# Side-chain swaps in a minibinder against NreC

A leucine on one helix of the target lay against both the first and third helices of the starting binder, a 67-residue minibinder. The target was the oxygen regulatory protein NreC from Solirubrobacterales.

Target sequence: MFAAAIRPARPIRVAVADDCILIRHALAEILGAADEVELVAVCADADELRAAVAAHAPDVVITDIRMPPTMTDDGIRVADELRRTRPEIGVIVLSAYCEPWYAVALLRHGSDRRAYLLKGRLASVPQLLATITAVASGGSLVDAELTRVLGLGDQVT

Starting binder sequence: NAFKKIVEYLEKIVKKIKKKGYPKDIEKIIEKPIRQLKAIAESDDSDDLIQLFQILQPAQDILLKLQ

Here is the predicted structure of the unmutated complex.
């Protein structure tokens, strides 16, 4: 029987992007302390994130939605670009707000290697690390509150 | 632990604010998030990301108003 030794063999390489310096610092401290991941870039905007992807080829990107230059849907635009140019890269959106349209936009071209997490509902560091691992392996995860509001999976309302 | 390092980072920011002579009312606004994070860092629930992000996001908004 072949064990899934690929993941235990090396850390998952992660780039993070958020325009809030405190959130960037917090994510850097959290991920820097975790043996399961290697933090390869910390970015303040979408252009820095694009440059970091080109420079470091991360396995997973964690990004906010609203960042410079537009402050509208920049993280979603990067995710769509990567779906076309670097489909092997997983993208986790980590957003302060439940934004059903952004979740639809993130998943519209396929859910593989995509997750949408809410900062106000992300309970623990182990939960974040499990999401990174799942997305790196081709999985998908949408926060349960967002799934409920959008009717993804089990619709009840 | 990571929360202790986050607290240390915020305390460095407060020192910079005091050195530049910003109004003391602004210092008090920033010190509240620091006290909250210290309490979390000293508890057995130091991995609680919900409270961390709930404290840090508004604190950033306050820091931006200091510029």
């Amino acid at each position: 029987m072949f064990a899934a030794a690929i993941r235990p063999a090396r850390p998952i390489r992660v780039a993070v992007a958020d325009d809030c310096i405190l959130i960037r610092h917090a994510l850097a401290e959290i991920l820097g302390a975790a043996d399961e991941v290697e933090l390869v870039a910390v970015c303040a905007d979408a252009d820095e994130l694009r440059a970091a992807v080109a420079a470091h080829a991360p396995d997973v990107v964690i990004t906010d939605i609203r960042m410079p230059p537009t402050m509208t849907d920049d993280g979603i635009r990067v995710a769509d670009e990567l779906r076309r140019t670097r489909p092997e890269i997983g993208v986790i959106v980590l957003s302060a707000y439940c934004e059903p349209w952004y979740a639809v936009a993130l998943l519209r071209h396929g859910s593989d290697r995509r997750a949408y997490l809410l900062k106000g509902r992300l309970a623990s560091v182990p939960q974040l690390l499990a999401t990174i691992t799942a997305v790196a392996s081709g999985g998908s995860l949408v926060d349960a509150e967002l799934t409920r509001v959008l009717g993804l999976g089990d619709q009840v309302t | 632990n990571a929360f202790k390092k986050i607290v240390e980072y915020l305390e460095k920011i407060v020192k910079k604010i005091k050195k530049k002579g910003y109004p003391k009312d602004i210092e008090k606004i920033i010190e509240k998030p620091i006290r909250q994070l210290k309490a979390i860092a000293e508890s057995d629930d130091s991995d609680d990301l919900i409270q961390l992000f709930q404290i840090l996001q508004p604190a950033q908004d306050i820091l931006l108003k200091l510029q």

That leucine, the target's Leu22, belonged to a largely nonpolar helical face beside a loop running from Lys119 to Ser124. All structures and binding effects here were computed, and only experiments could confirm them. Each step swapped binder residues in the running best.

## Step 1: alanine in place of Asp48 and Ile50

Introducing alanine in place of both Asp48 and Ile50, in helix 3, improved predicted binding. Position 48 still only grazed the target's Ala123. Position 50 kept its backbone hydrogen bond to the target's Leu122, while its packing shifted from Arg121 and Ala123 to Gly120 and Arg121. The binder's Phe53 and Gln54 gained contacts with the target's Leu27 and Gly120, respectively. Smaller side chains may have let the helix settle closer, and both swaps were kept.

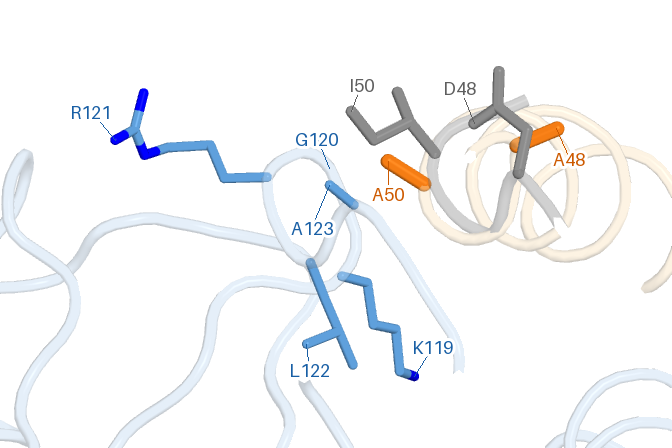
Alanine in place of Asp48 and Ile50 beside the target's Lys119 to Ala123, with old side chains gray, new ones orange and target residues blue. Here and below, any dashes link polar atoms that lie close in one sampled model; the text counts only contacts that most of the models share.

## Step 2: asparagine in place of Gln60

Asparagine in place of Gln60, in helix 3, was affinity-neutral in the prediction. The shorter amide still lay against the target's Cys20 and Leu22 and added a hydrogen bond to the backbone of Ile21. The binder's Ser46 also gained a backbone hydrogen bond with the target's Val125. The new bonds brought no clear benefit, and the running best stood.

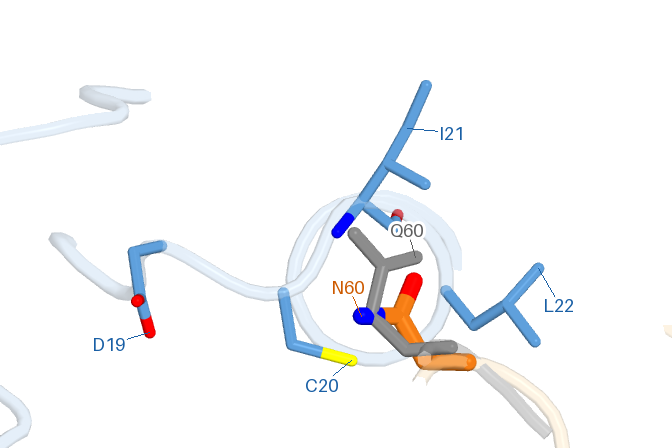
Asparagine in place of Gln60, near the target's Cys20, Ile21 and Leu22.

## Step 3: serine in place of Asn1

For serine in place of Asn1, the computed effect on binding was null. Neither residue made lasting contact with the target from the tip of the chain, and the swap was set aside.

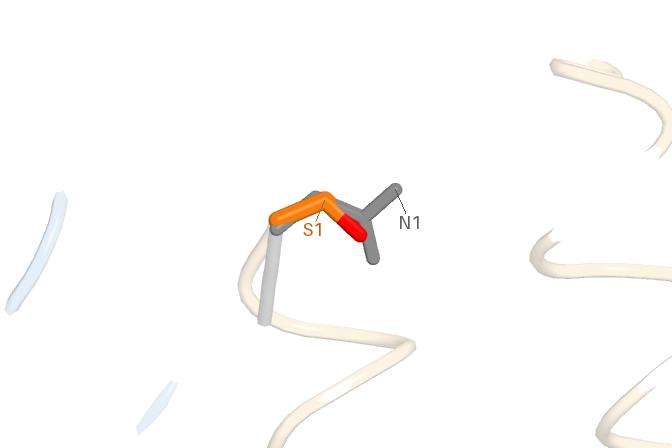
Serine in place of Asn1, with no target residue close enough to draw.

## Step 4: alanine in place of Lys5, asparagine in place of Gln60

Introducing alanine in place of Lys5 and asparagine in place of Gln60 gave no shift in predicted binding. In helix 1, Ala5 touched the target's Glu29 as lysine had, suggesting that the positive charge added little. Asn60 retained the old packing and hydrogen-bonded to the target's backbone at Ile21 and Leu22. Neither swap was kept.

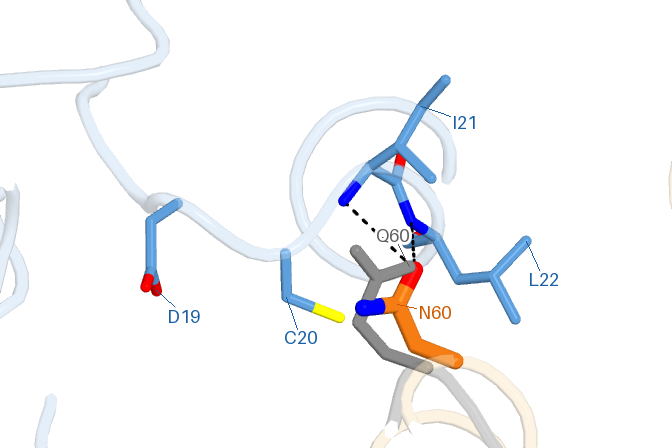
Asparagine in place of Gln60, beside the target's Asp19 to Leu22.

## Step 5: glutamate in place of Tyr9, methionine in place of Ile13, tryptophan in place of Leu56

These three swaps were predicted to be strongly affinity-reducing. In helix 1, Tyr9 had rested on the target's Leu22 and His25, and Ile13 had brushed Leu22. In helix 3, Leu56 had covered the target's Leu22 and Ile23. The variant could not be placed reliably and was dropped. Charge and extra bulk around one nonpolar patch were plausible causes.

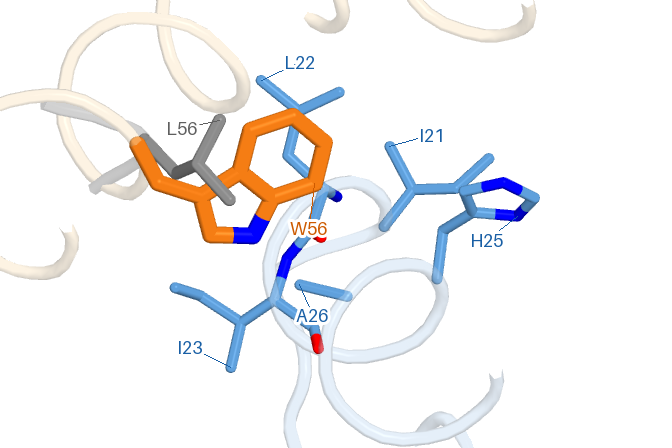
Tryptophan in place of Leu56, overlaid on the earlier design's pose, near the target's Leu22, Ile23 and Ala26.

## Step 6: valine in place of Phe53, leucine in place of Gln54, phenylalanine in place of Gln60

The modelled effect of these helix 3 swaps on binding was highly unfavorable. Phe53 had nestled among the target's Ile23, Leu27, Leu94 and Lys119. Gln54 had met the target's Gly120, and Gln60 its Cys20 and Leu22. No dependable pose emerged, and the set was discarded. Valine may have been too small for the ring's pocket, though its effect was not isolated.

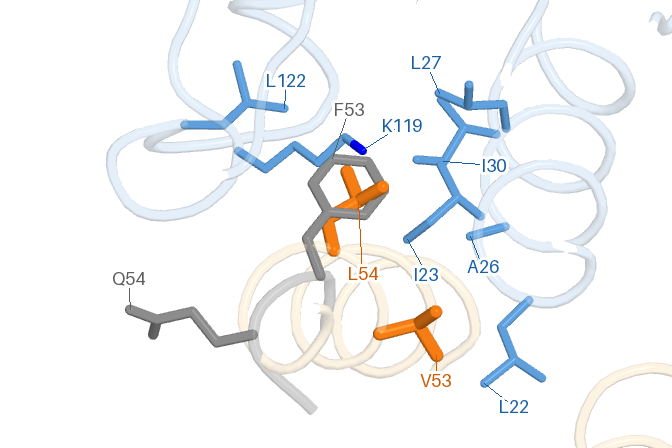
Valine in place of Phe53 and leucine in place of Gln54, with the target's Ile23, Leu27 and Lys119.

## Step 7: serine in place of Asn1, asparagine in place of Gln60

Introducing serine in place of Asn1 together with asparagine in place of Gln60 improved predicted binding, although each had been neutral alone. Ser1 made no stable contact, and Asn60 stayed on the target's Cys20 and Leu22. The backbone bond from the binder's Ser46 to the target's Val125 reappeared, but it had brought no gain in step 2, so the contacts left the result unexplained. Both swaps joined the running best.

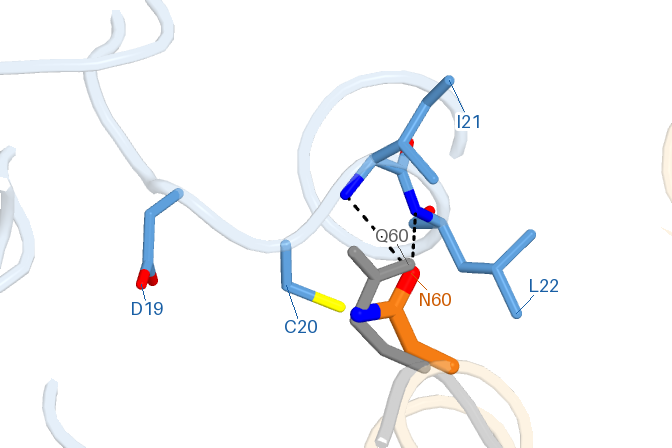
Asparagine in place of Gln60, with the target's Cys20 to Leu22.

## Step 8: aspartate in place of Phe3, leucine in place of Gln54

Aspartate in place of Phe3 with leucine in place of Gln54 was modelled as sharply affinity-reducing. Phe3, in helix 1, had leaned on the target's Ile30, and Gln54 on its Gly120. The variant's placement was uncertain, and it was dropped. A carboxylate would probably have been a poor partner for the nonpolar isoleucine.

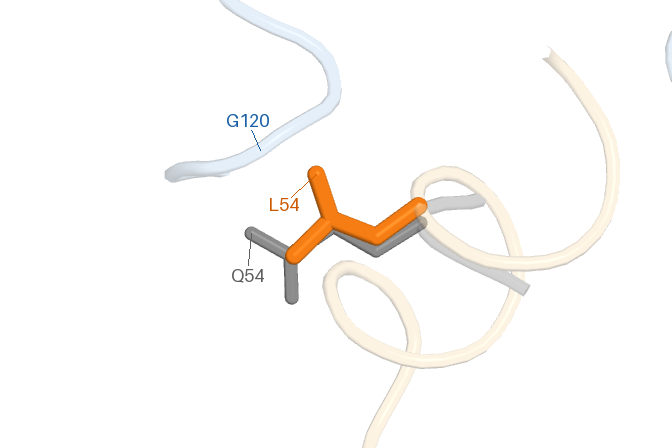
Leucine in place of Gln54, beside the target's Gly120.

## Step 9: valine in place of Ile6

For valine in place of Ile6, in helix 1, the predicted effect on binding was favorable. Isoleucine had touched the target's Ala26, Glu29 and Ile30, whereas valine touched only Ala26. The smaller branched side chain may have fitted more easily between the helices despite reaching less of the target. It was carried forward.

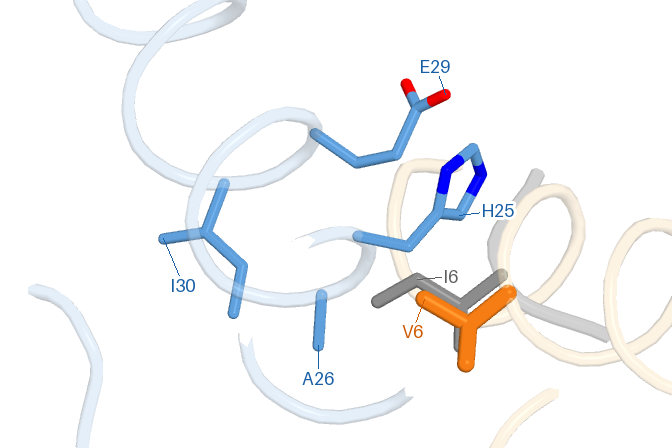
Valine in place of Ile6, facing the target's Ala26, Glu29 and Ile30.

## Step 10: alanine in place of Lys5, valine in place of Glu27

Introducing alanine in place of Lys5 and valine in place of Glu27 brought a steep decline in predicted binding. Position 5 still met the target's Glu29, and position 27, in helix 2, had no lasting target contact either way, so contacts offered no explanation. Since Ala5 had been tolerated in step 4, suspicion fell on the valine, a weaker helix former than glutamate. Neither was kept.

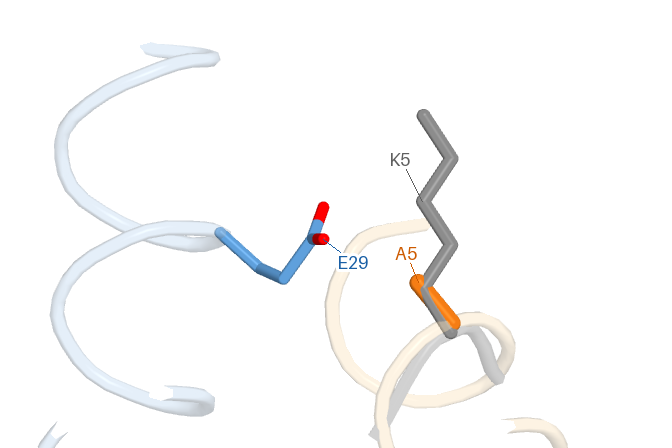
Alanine in place of Lys5, next to the target's Glu29.

## Step 11: arginine in place of Lys5, glutamate in place of Leu49, tyrosine in place of Gln54

This combination was computed to be strongly affinity-reducing. Leu49, in helix 3, had sat among the target's Leu122, Ser124, Val125 and Leu128, with a backbone hydrogen bond to Ala123. Lys5 had touched the target's Glu29, and Gln54 its Gly120. The variant found no convincing pose and was discarded. Burying a charge in the leucine's greasy pocket was the likeliest cost.

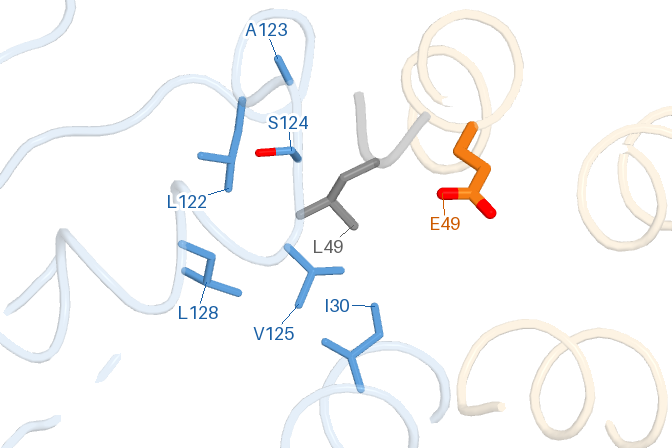
Glutamate in place of Leu49, overlaid on the earlier design's pose, among the target's Leu122, Val125 and Leu128.

## Step 12: proline in place of Ala2, lysine in place of Tyr22, glutamate in place of Gln57

The computed effect of this trio on binding was favorable. In helix 3, Gln57 had hydrogen-bonded to the target's Lys119, whereas Glu57 formed a salt bridge with it and lay against both that lysine and the target's Ile23. Pro2, at the start of helix 1, kept alanine's contacts with the target's Glu29 and Ile30. The binder's loop position 22 remained off the interface. The charge pair was a plausible but unproven source of the gain, and all three swaps were kept.

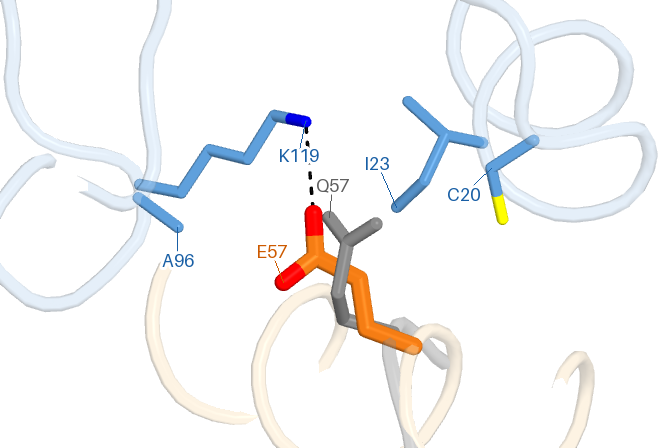
Glutamate in place of Gln57, near the target's Ile23 and Lys119.

## Step 13: glutamate in place of Leu52

Introducing glutamate in place of Leu52, in helix 3, caused a large decline in predicted binding. Leucine had only skimmed the target's Ala26 and Ile30, and glutamate held no contact. The binder's Pro2, Leu49 and Phe53 lost the target's Glu29, Leu128 and Leu27, respectively, while its Phe3 and Val6 picked up the target's Ala26 and His25. The leucine may have braced the surrounding nonpolar packing, and it stayed.

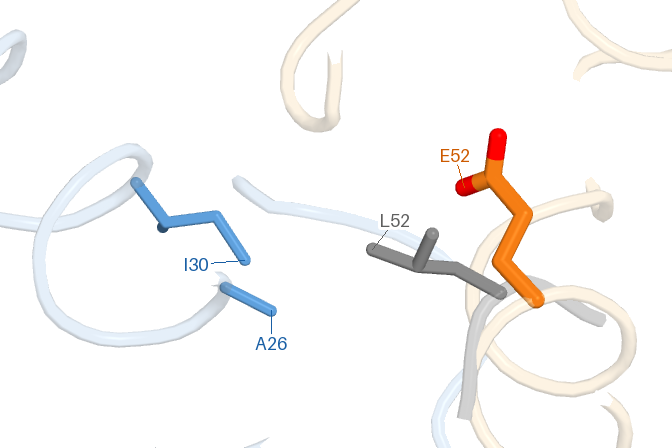
Glutamate in place of Leu52, near the target's Ala26 and Ile30.

## Step 14: glutamine in place of Ile29, valine in place of Ile55, lysine in place of Leu64

These swaps in helices 2 and 3 were predicted to be affinity-enhancing. None of the positions engaged the target steadily, before or after. However, the binder's Phe3, Val6 and Asp47 gained contacts with the target's Val125, Glu29 and Ala123, respectively, perhaps through a small adjustment of the helical bundle. All three swaps entered the running best.

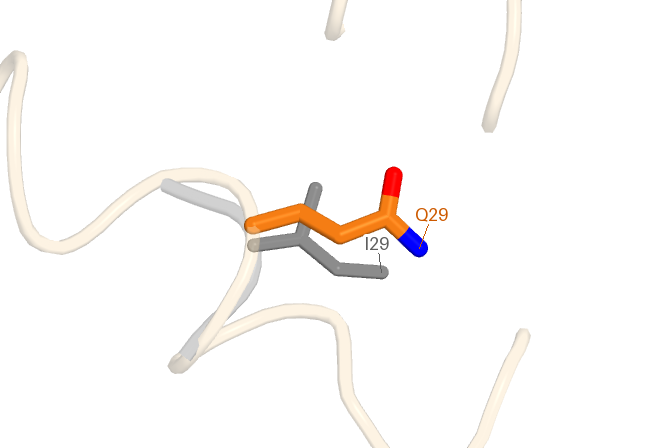
Glutamine in place of Ile29, with no target residue near enough to show.

## Step 15: phenylalanine in place of Lys65

For phenylalanine in place of Lys65, the expected effect on binding was unfavorable. Neither residue engaged the target from the end of helix 3, although the binder's Asp47 lost touch with the target's Ala123. Any cause was probably indirect, and lysine was retained.

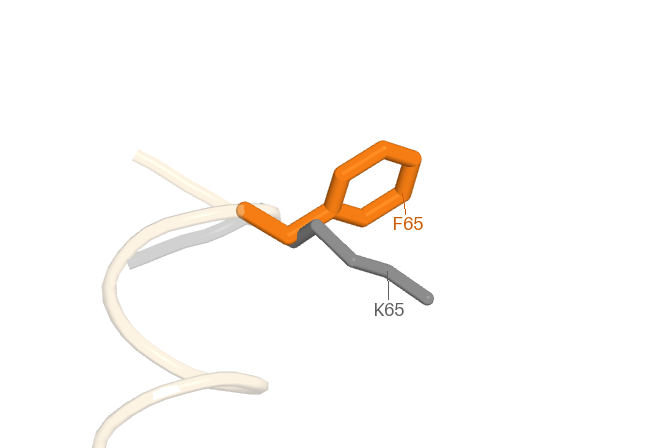
Phenylalanine in place of Lys65, with no target residue within drawing range.

## Step 16: arginine in place of Lys12, proline in place of Ser46, alanine in place of Leu56

Introducing these swaps produced a sharp decline in modelled binding. Arg12, in helix 1, newly grazed the target's His25, and loop position 46 still brushed its Ala123 and Ser124. Ala56 remained on the target's Leu22 and Ile23, but the binder's Val6 and Asn60 lost the target's Glu29 and Leu22, respectively. Alanine may have covered the patch too thinly, or proline may have strained the loop. The set was dropped.

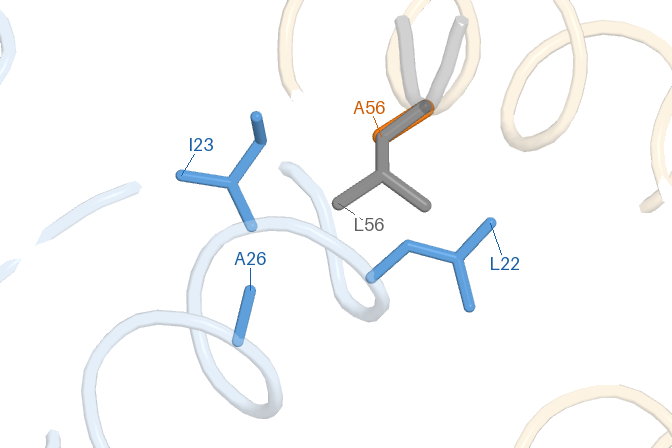
Alanine in place of Leu56, facing the target's Leu22, Ile23 and Ala26.

## Step 17: methionine in place of Tyr9 and Phe53, phenylalanine in place of Leu49

This set was strongly affinity-reducing in the prediction. Met9 kept the target's Leu22 and His25 but lost Ile21, while Met53 kept its Ile23 and Lys119 but lost Leu27 and Leu94. Phe49 added the target's Ile30, yet the binder's Asp47 and Ala48 lost their packing and backbone bond, respectively, with the target's Ala123. Shape appeared to matter as well as nonpolar character. None of the swaps was kept.

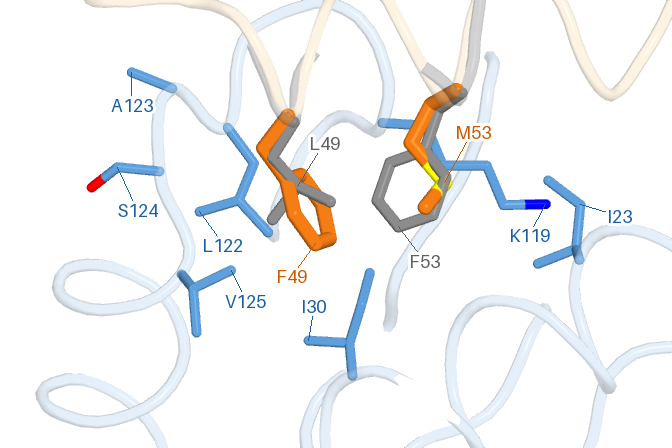
Phenylalanine in place of Leu49 and methionine in place of Phe53, with the target's Ile23, Ile30, Lys119 and Leu122 to Val125.

## Step 18: isoleucine in place of Gln54

For isoleucine in place of Gln54, the predicted effect on binding was null. Both residues rested on the target's Gly120, and glutamine stayed. This tolerance suggested that the losses in steps 6, 8 and 11 arose mainly at other positions, although leucine and tyrosine had not been tested here alone.

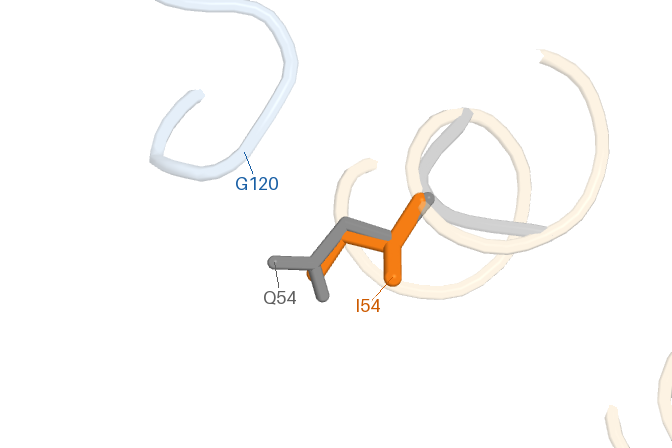
Isoleucine in place of Gln54, beside the target's Gly120.

## Step 19: alanine in place of Lys5

Introducing alanine in place of Lys5 by itself gave no shift in computed binding. Contact with the target's Glu29 persisted, and the running best was unchanged. The result further implicated the binder's Val27 in step 10, though the surrounding sequence had since changed.

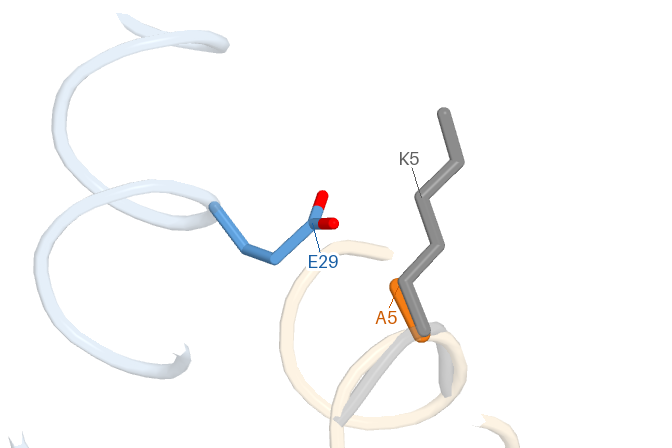
Alanine in place of Lys5, opposite the target's Glu29.

## The final design and what the predictions favored

The overall best was the design from step 14, which was predicted to bind far better than the start.

Final binder sequence: SPFKKVVEYLEKIVKKIKKKGKPKDIEKQIEKPIRQLKAIAESDDSDALAQLFQVLEPANDILKKLQ

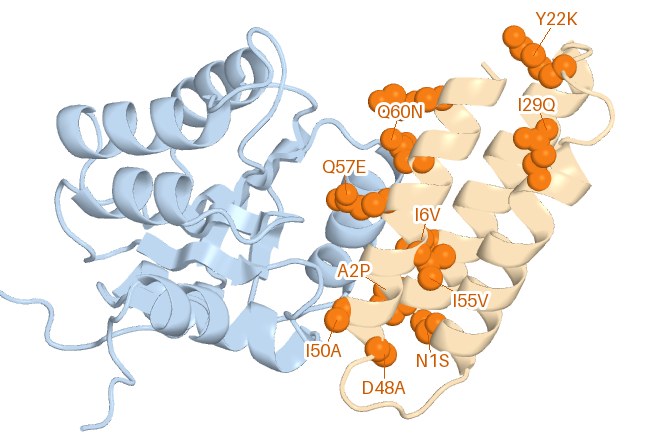
The whole final complex, with the target pale blue, the binder pale orange and side chains that differ from the start as orange spheres.

The predictions favored a closely fitted nonpolar core. The binder's Leu49 sat among the target's Leu122, Val125 and Leu128, and the ring of its Phe53 reached the target's Ile23, Leu27 and Leu94. The binder's Tyr9, Leu10, Leu56 and Leu63 gathered around the target's Leu22. Support for these side chains came from contacts and, for some, from combined swaps, so their individual contributions remained uncertain.

Around that core, the models preferred smaller residues on the binder: valine at position 6 and, as a pair, alanines at 48 and 50, where the backbone hydrogen-bonded to the target's Ala123 and Leu122. Glutamate at 57, facing the target's Lys119, and asparagine at 60, beside its Cys20, each belonged to a favorable combination. Binder positions 5 and 54 tolerated alanine and isoleucine, respectively.

The predictions argued against glutamate at binder position 52 and, less directly, against acidic residues at 3, 9 and 49, losing the ring at 53, or greatly resizing Leu56. Away from the interface, they disfavored trading a charged residue for a nonpolar one at binder position 65, and probably at 27.